# Varying a nanobody against archaeal ribosomal protein uS10

The starting design was a nanobody that sat across a helix and a neighboring strand of uS10, a protein of the archaeal small ribosomal subunit. Every structure and outcome here was computed from a modeled interface, not measured.

Target: MQQARVKLRSTSQEKVDDLAEEIVEIGDEYEAEISGPVPLPTKNMNITTRKAPDGEGSSTIERYEMHVHKRLIDVKDSERALRQVMRVHVPEGVDIEIELME

Starting nanobody: ELQLVESGGGLVQAGGSLTVSCAASGRSIRNFLIGWSRQAPGKERELVAIINTNGYAAYADTVKGRFTISRDNAKNTLYLQMNSLKPEDTAMYYCAADFDAAFGILYWGQGTQVTVSG

The predicted pose of the binder on its target:
Amino acid sequence: MQQARVKLRSTSQEKVDDLAEEIVEIGDEYEAEISGPVPLPTKNMNITTRKAPDGEGSSTIERYEMHVHKRLIDVKDSERALRQVMRVHVPEGVDIEIELME
Amino acid sequence: ELQLVESGGGLVQAGGSLTVSCAASGRSIRNFLIGWSRQAPGKERELVAIINTNGYAAYADTVKGRFTISRDNAKNTLYLQMNSLKPEDTAMYYCAADFDAAFGILYWGQGTQVTVSG
Repeated sequence: MQQARVKLRSTSQEKVDDLAEEIVEIGDEYEAEISGPVPLPTKNMNITTRKAPDGEGSSTIERYEMHVHKRLIDVKDSERALRQVMRVHVPEGVDIEIELME
Repeated sequence: ELQLVESGGGLVQAGGSLTVSCAASGRSIRNFLIGWSRQAPGKERELVAIINTNGYAAYADTVKGRFTISRDNAKNTLYLQMNSLKPEDTAMYYCAADFDAAFGILYWGQGTQVTVSG
């Protein structure tokens, strides 16, 4: 029996968690075995910029931190649930990767 | 009513390439989740690749990187490009279209045989 391994990532924790919940609900509706959502290590992106000079010779360094939230969900034991996961609407700003596994 | 006819199967040596096609008629495939399954002798049918209406594709881990699924809605045809073929890829390949997963309605073709020797 094949399973779907779903990887989600977004800079929006709310969007990634909402989509993860939707996938779990699909599994419950079609009596699939759900493993996860499991949070994967968050990627921290640090963006360092130099603030435009507002005075003579002075520079201000600003740092921005972006977090990439990741979730792993396995959907097992239901071919119908697997197909419904393929139909899920993916909101803008969320990346989805689906792999079909044994 | 949707009808699916596979073609392009044959005998190929290991390491070779082959393209199988699925011609659809009766209805447009534009709004279907559609894909390829395969069945080797003595094994259960397995999903090889599936492509949704937006063009997003998912692959079995055993074929990822070697196979490419594509759809041409204008020609009402689904393709599977198979590269770096292995003897383990030997199977009957079926085209399948999913109209409504909630009701379990699937349309299947009759299959095309792919045999990989060597």

Numbering runs sequentially along each chain, without an antibody scheme. On the helix, binder L33, I50 and A58 lay against target M86, while binder D98 formed salt bridges with target R83 and R87. Along the strand, binder Y59 and D61 made backbone hydrogen bonds with target L100. Each variant was compared with the best design so far, which we will call the reference.

## L33W/D98Y

L33W/D98Y was predicted to bind far worse than the start. In CDR1, L33 had rested on target R83 and M86, and in CDR3, D98 had paired with the arginines. The variant could not be placed reliably. Added bulk, lost charge or both may have been responsible.

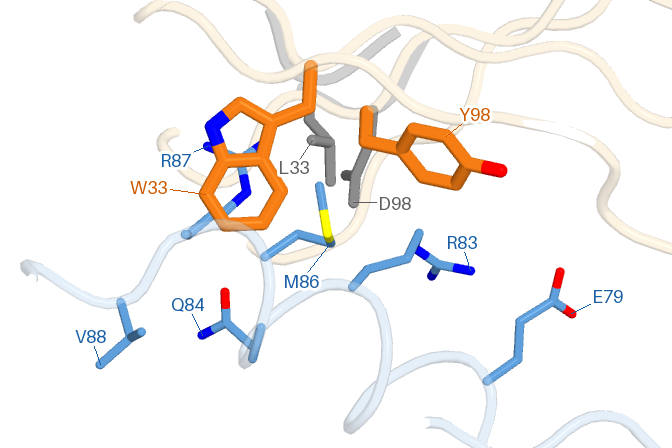
L33W/D98Y is laid onto the earlier pose, with old side chains gray, new ones orange and target residues, including R83, M86 and R87, blue. In every panel, a dashed line is a polar contact in that particular model; only those that persist from model to model count as bonds in the text.

## Y56L/F103P

With Y56L/F103P, predicted binding was stronger, and this became the reference. In CDR2, Y56 had leaned on target I98 and hydrogen-bonded to its backbone; leucine settled against target I96, a suitably nonpolar neighbor. Binder position 103 stayed peripheral, but nearby D100 gained a salt bridge to target R87 as A102 lost its backbone bond to target R80. Either change could explain the gain.

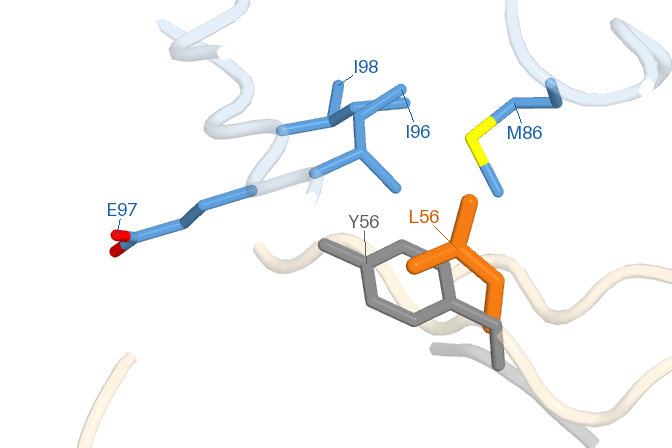
Y56L is shown beside target M86, I96 and I98.

## L56Q/L106H

L56Q/L106H was predicted to destabilize the complex severely. The leucines had covered target I96 and R83, respectively, and their polar replacements left no trustworthy arrangement to inspect. Lost nonpolar packing is a plausible cause.

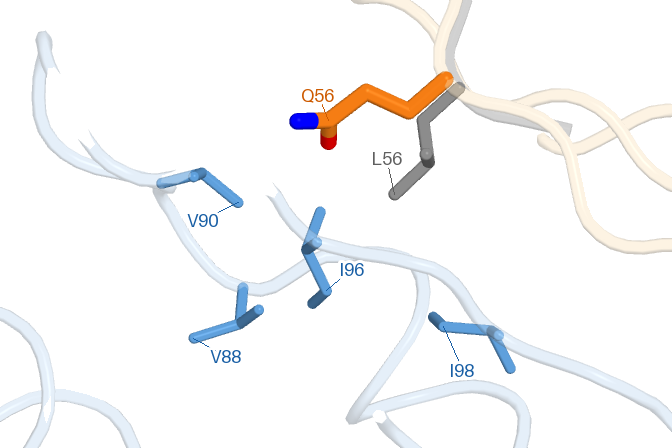
L56Q is shown near target I96 and I98.

## P103T/G104Q

P103T/G104Q left predicted binding about the same, so the reference stood. Threonine gave up proline's glancing contacts, and glutamine reached target R80. Binder D98 and D100 lost their salt bridges to target R87, perhaps offsetting the new packing.

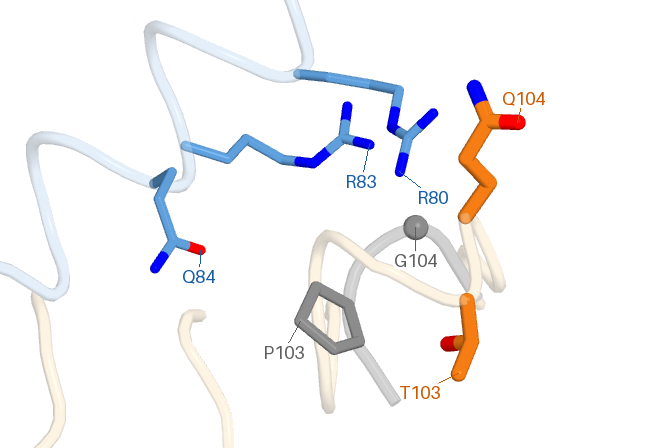
P103T/G104Q is shown with target R80, R83 and Q84.

## D98E/P103S

The D98E/P103S variant was predicted to bind better, and both changes were kept. In the reference, D98 bridged only to target R87. Glutamate, one carbon longer, paired with target R83 as well and lay against it. S103 merely grazed target R80, but the binder backbone at A101 and A102 now bonded to that arginine, while D100 lost its bridge. Glutamate's reach is an attractive explanation, although it was not tested alone.

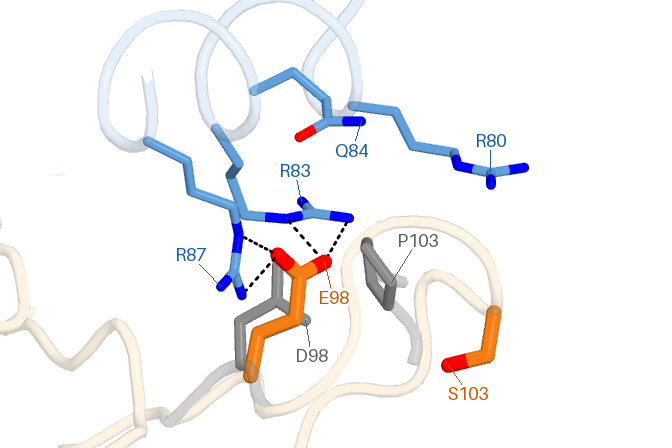
D98E/P103S is shown with target R80, R83 and R87.

## S103N/L106T

Predicted binding weakened with S103N/L106T. Neither new CDR3 residue kept a steady hold on the target. Since serine had made little contact, the likelier cost was losing leucine's packing against target R83, whose long side chain offers a nonpolar surface below its charged tip.

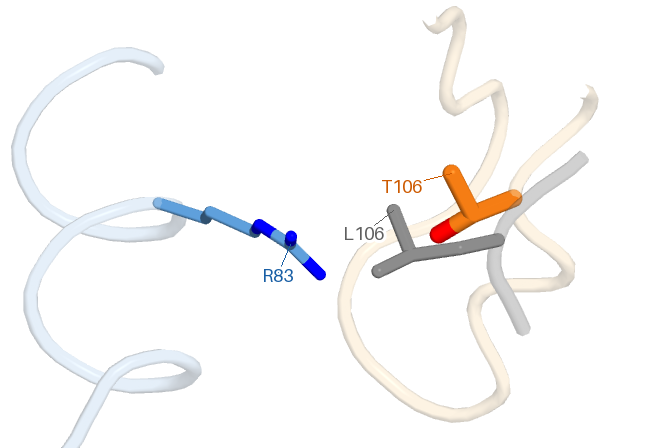
L106T is shown beside target R83.

## G104D/L106W

G104D/L106W was expected to hurt binding. Aspartate turned glycine's faint contact into a salt bridge with target R83, and tryptophan lay on that arginine as leucine had. However, binder A101 lost its contacts with target R80 and R87. The larger side chains may have shifted the loop at a cost the new bridge could not repay.

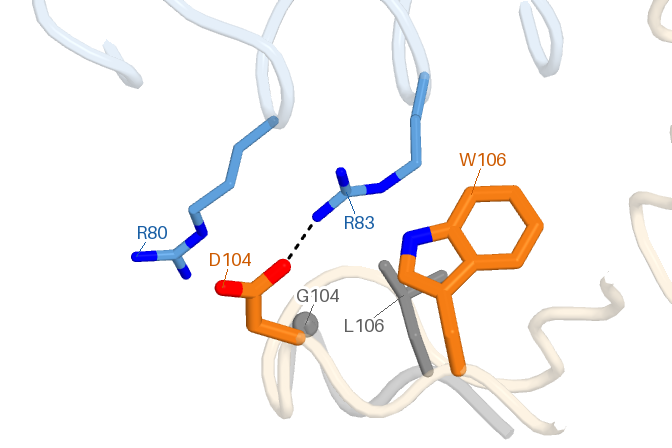
G104D/L106W is shown with target R80 and R83.

## F99D

On its own, F99D was predicted to stabilize the complex, and it joined the reference. Phenylalanine's backbone had bonded to target R87, which aspartate only brushed. It was the neighbor, binder D100, that gained a salt bridge to R87, while A101 and A102 released target R80. The benefit may have been indirect, through a repositioned loop and more negative charge near a positive helix.

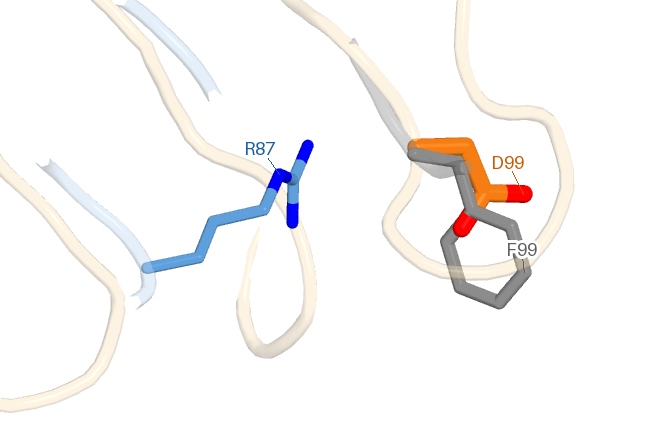
F99D is shown near target R87.

## L33V

L33V was predicted to bind worse. Leucine now spanned target R83, M86 and R87; valine no longer reached R83, and binder E98 lost its salt bridge to R87. This single change suggests that the position needs length as well as nonpolar character.

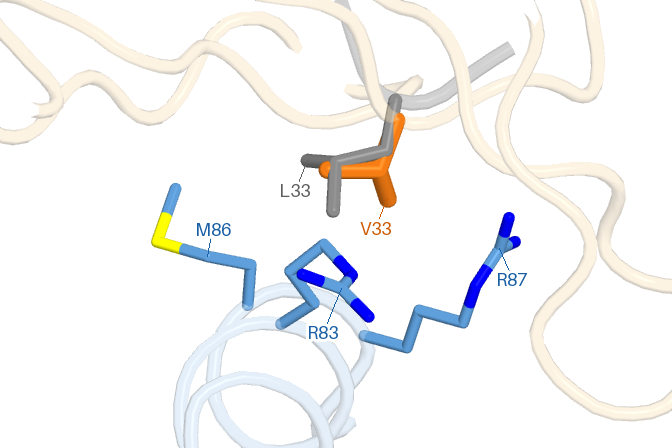
L33V is shown with target R83, M86 and R87.

## Y59R/E98Q

For Y59R/E98Q, predicted binding was weaker. Arginine preserved the CDR2 backbone bond to target L100. Glutamine, similar to glutamate in size but neutral, lost the salt bridges to target R83 and R87, and binder D100 lost its bridge too. That points toward the missing charge, though Y59R may have contributed.

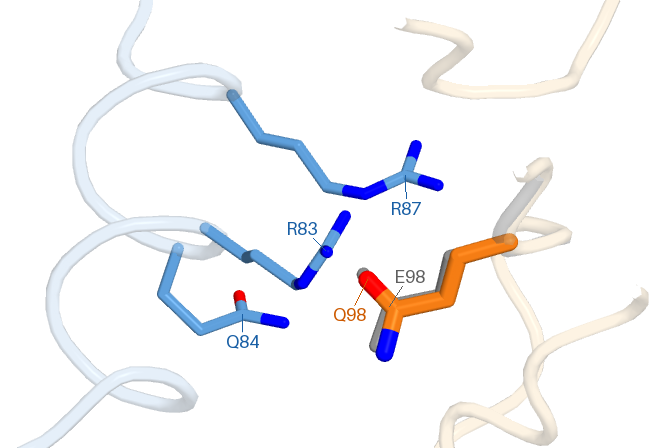
E98Q is shown with target R83, Q84 and R87.

## S103P/G104D

S103P/G104D made no clear difference to predicted binding and was not kept. Proline surrendered serine's hydrogen bond to target Q84, present in this reference, while aspartate bridged to target R80 and R83. These effects may have canceled. G104D was tolerated here, which casts some suspicion on tryptophan in the earlier G104D/L106W pair.

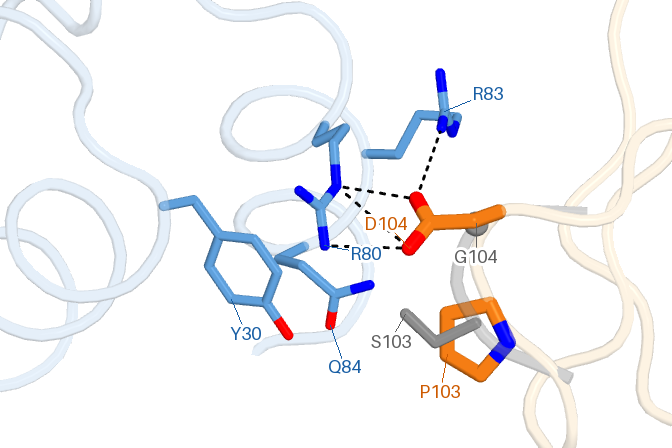
S103P/G104D is shown with target R80, R83 and Q84.

## A58M

The single change A58M was expected to hurt binding greatly. This CDR2 alanine nestled against target M86, I98 and L100. Methionine kept those neighbors and added target E99, so the contacts alone do not explain the drop. Possibly the space between helix and strand was too tight for it.

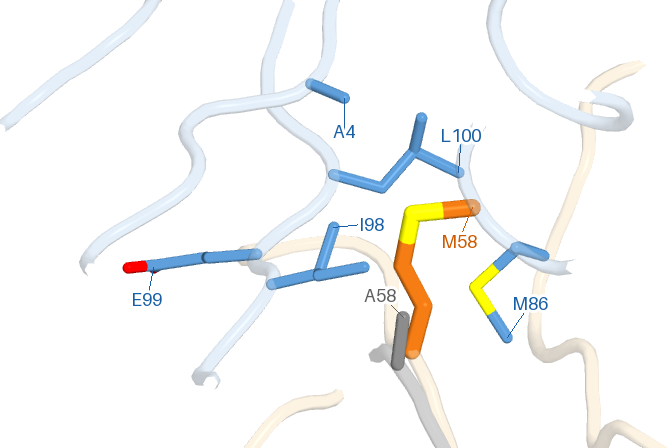
A58M is shown among target M86, I98, E99 and L100.

## I34L/L56F

With I34L/L56F, predicted binding was essentially unchanged, and the reference remained. Binder position 34 made no lasting target contact either way. Phenylalanine extended leucine's packing from target I96 to M86 and I98, while binder A58 slipped off target L100. An aromatic ring seemed to fit without offering an advantage.

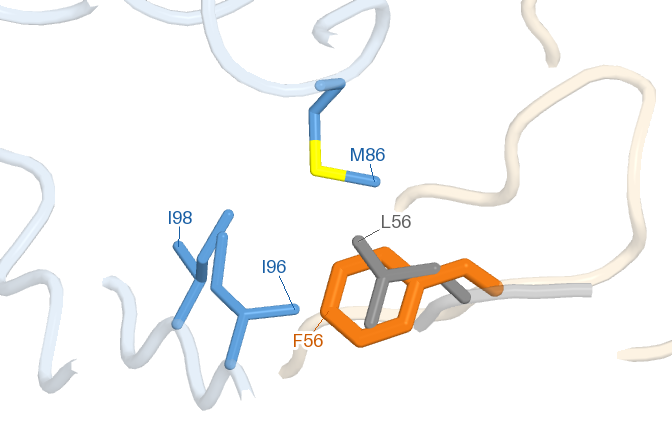
L56F is shown with target M86, I96 and I98.

## Y59I/D99F

Y59I/D99F was predicted to destabilize the complex. Isoleucine maintained the backbone bond to target L100. With phenylalanine back, the CDR3 backbone regained its bonds to target R80 and R87, but binder D100 lost its salt bridge. This roughly mirrored F99D, suggesting that the reversal accounted for at least part of the loss.

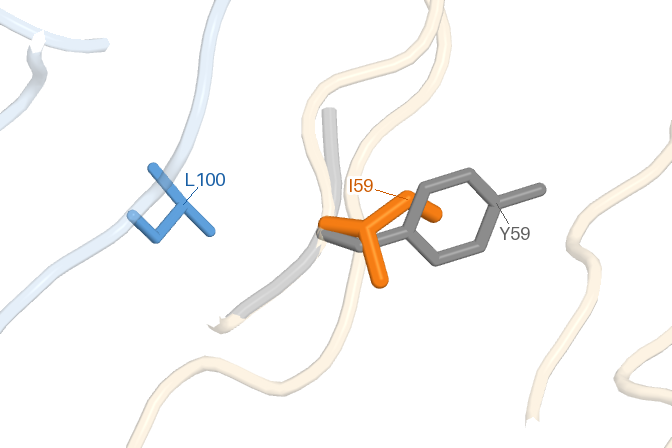
Y59I is shown beside target L100.

## L33F/L56V

Predicted binding was far weaker with L33F/L56V. The leucines had rested on the target helix and on target I96, respectively, and no dependable placement emerged after the changes. As with L33W, a ring at binder position 33 may have been too bulky, but each came with another change.

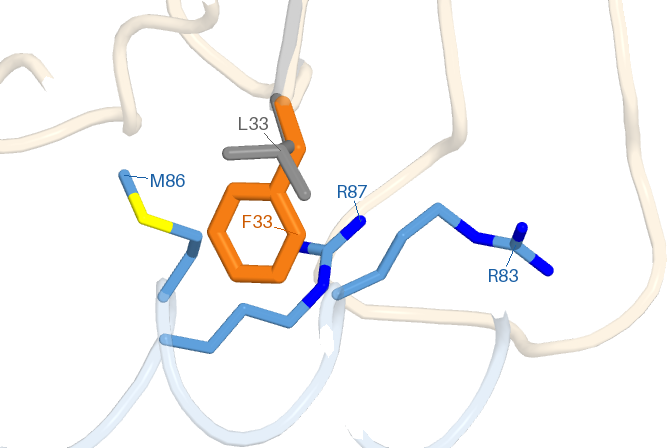
L33F is laid onto the earlier pose beside target R83, M86 and R87.

## I51P/Y59F

I51P/Y59F was predicted to bind much worse. I51 had only skimmed target M86, and Y59 had held target L100 through its backbone. The variant's position was too uncertain to read contacts from. Proline lacks a backbone hydrogen-bond donor and may have distorted the nanobody strand leading through CDR2.

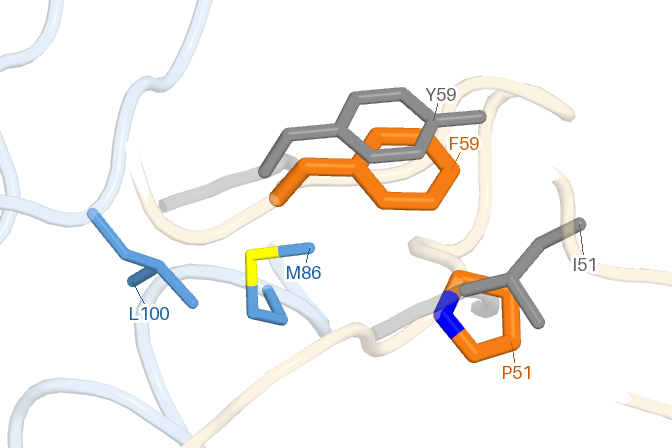
I51P/Y59F is shown with target M86 and L100.

## I50V/S103P

I50V/S103P was predicted to bind about as well as the reference, which was retained. Valine met target M86 as isoleucine had, and proline exchanged serine's hydrogen bond to target Q84 for light contacts along the helix. That bond appeared dispensable.

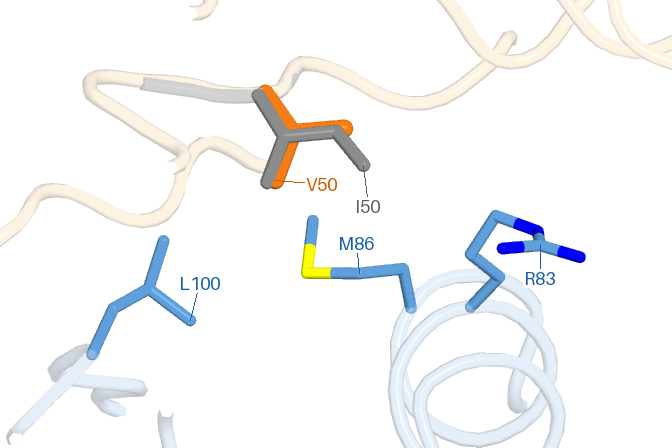
I50V is shown with target R83, M86 and L100.

## Y56L/D98E/F99D/F103S

The best-ranked design carried Y56L/D98E/F99D/F103S, with position 103 passing through proline on the way. It was predicted to bind far better than the start, and its interface was modeled with confidence.

Final nanobody: ELQLVESGGGLVQAGGSLTVSCAASGRSIRNFLIGWSRQAPGKERELVAIINTNGLAAYADTVKGRFTISRDNAKNTLYLQMNSLKPEDTAMYYCAAEDDAASGILYWGQGTQVTVSG

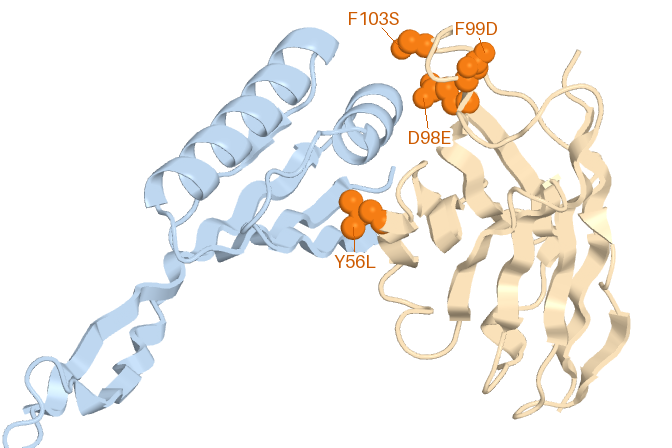
The whole final complex is shown with the target pale blue, the binder pale orange and side chains differing from the start as orange spheres.

So what does this target want? Facing its R83 and R87, the predictions favor an acidic CDR3, with binder E98 and D100 forming salt bridges and D99 alongside. They also favor moderately sized nonpolar side chains against the helix: leucine at binder positions 33 and 106, and isoleucine or valine at 50. Positions 103 and 104 were more forgiving.

Along the target strand, the predictions favor a small alanine at binder position 58 and leucine or phenylalanine at 56. The best design also kept the backbone bonds from Y59 and D61 to target L100, and a salt bridge from K64 to target E97.

The clearest things to avoid in the binder are methionine's bulk at 58 and valine's short reach at 33. With less certainty, because the changes came in pairs, the predictions also argue against aromatic rings at 33, a neutral residue at 98, polar residues at 106 and proline at 51.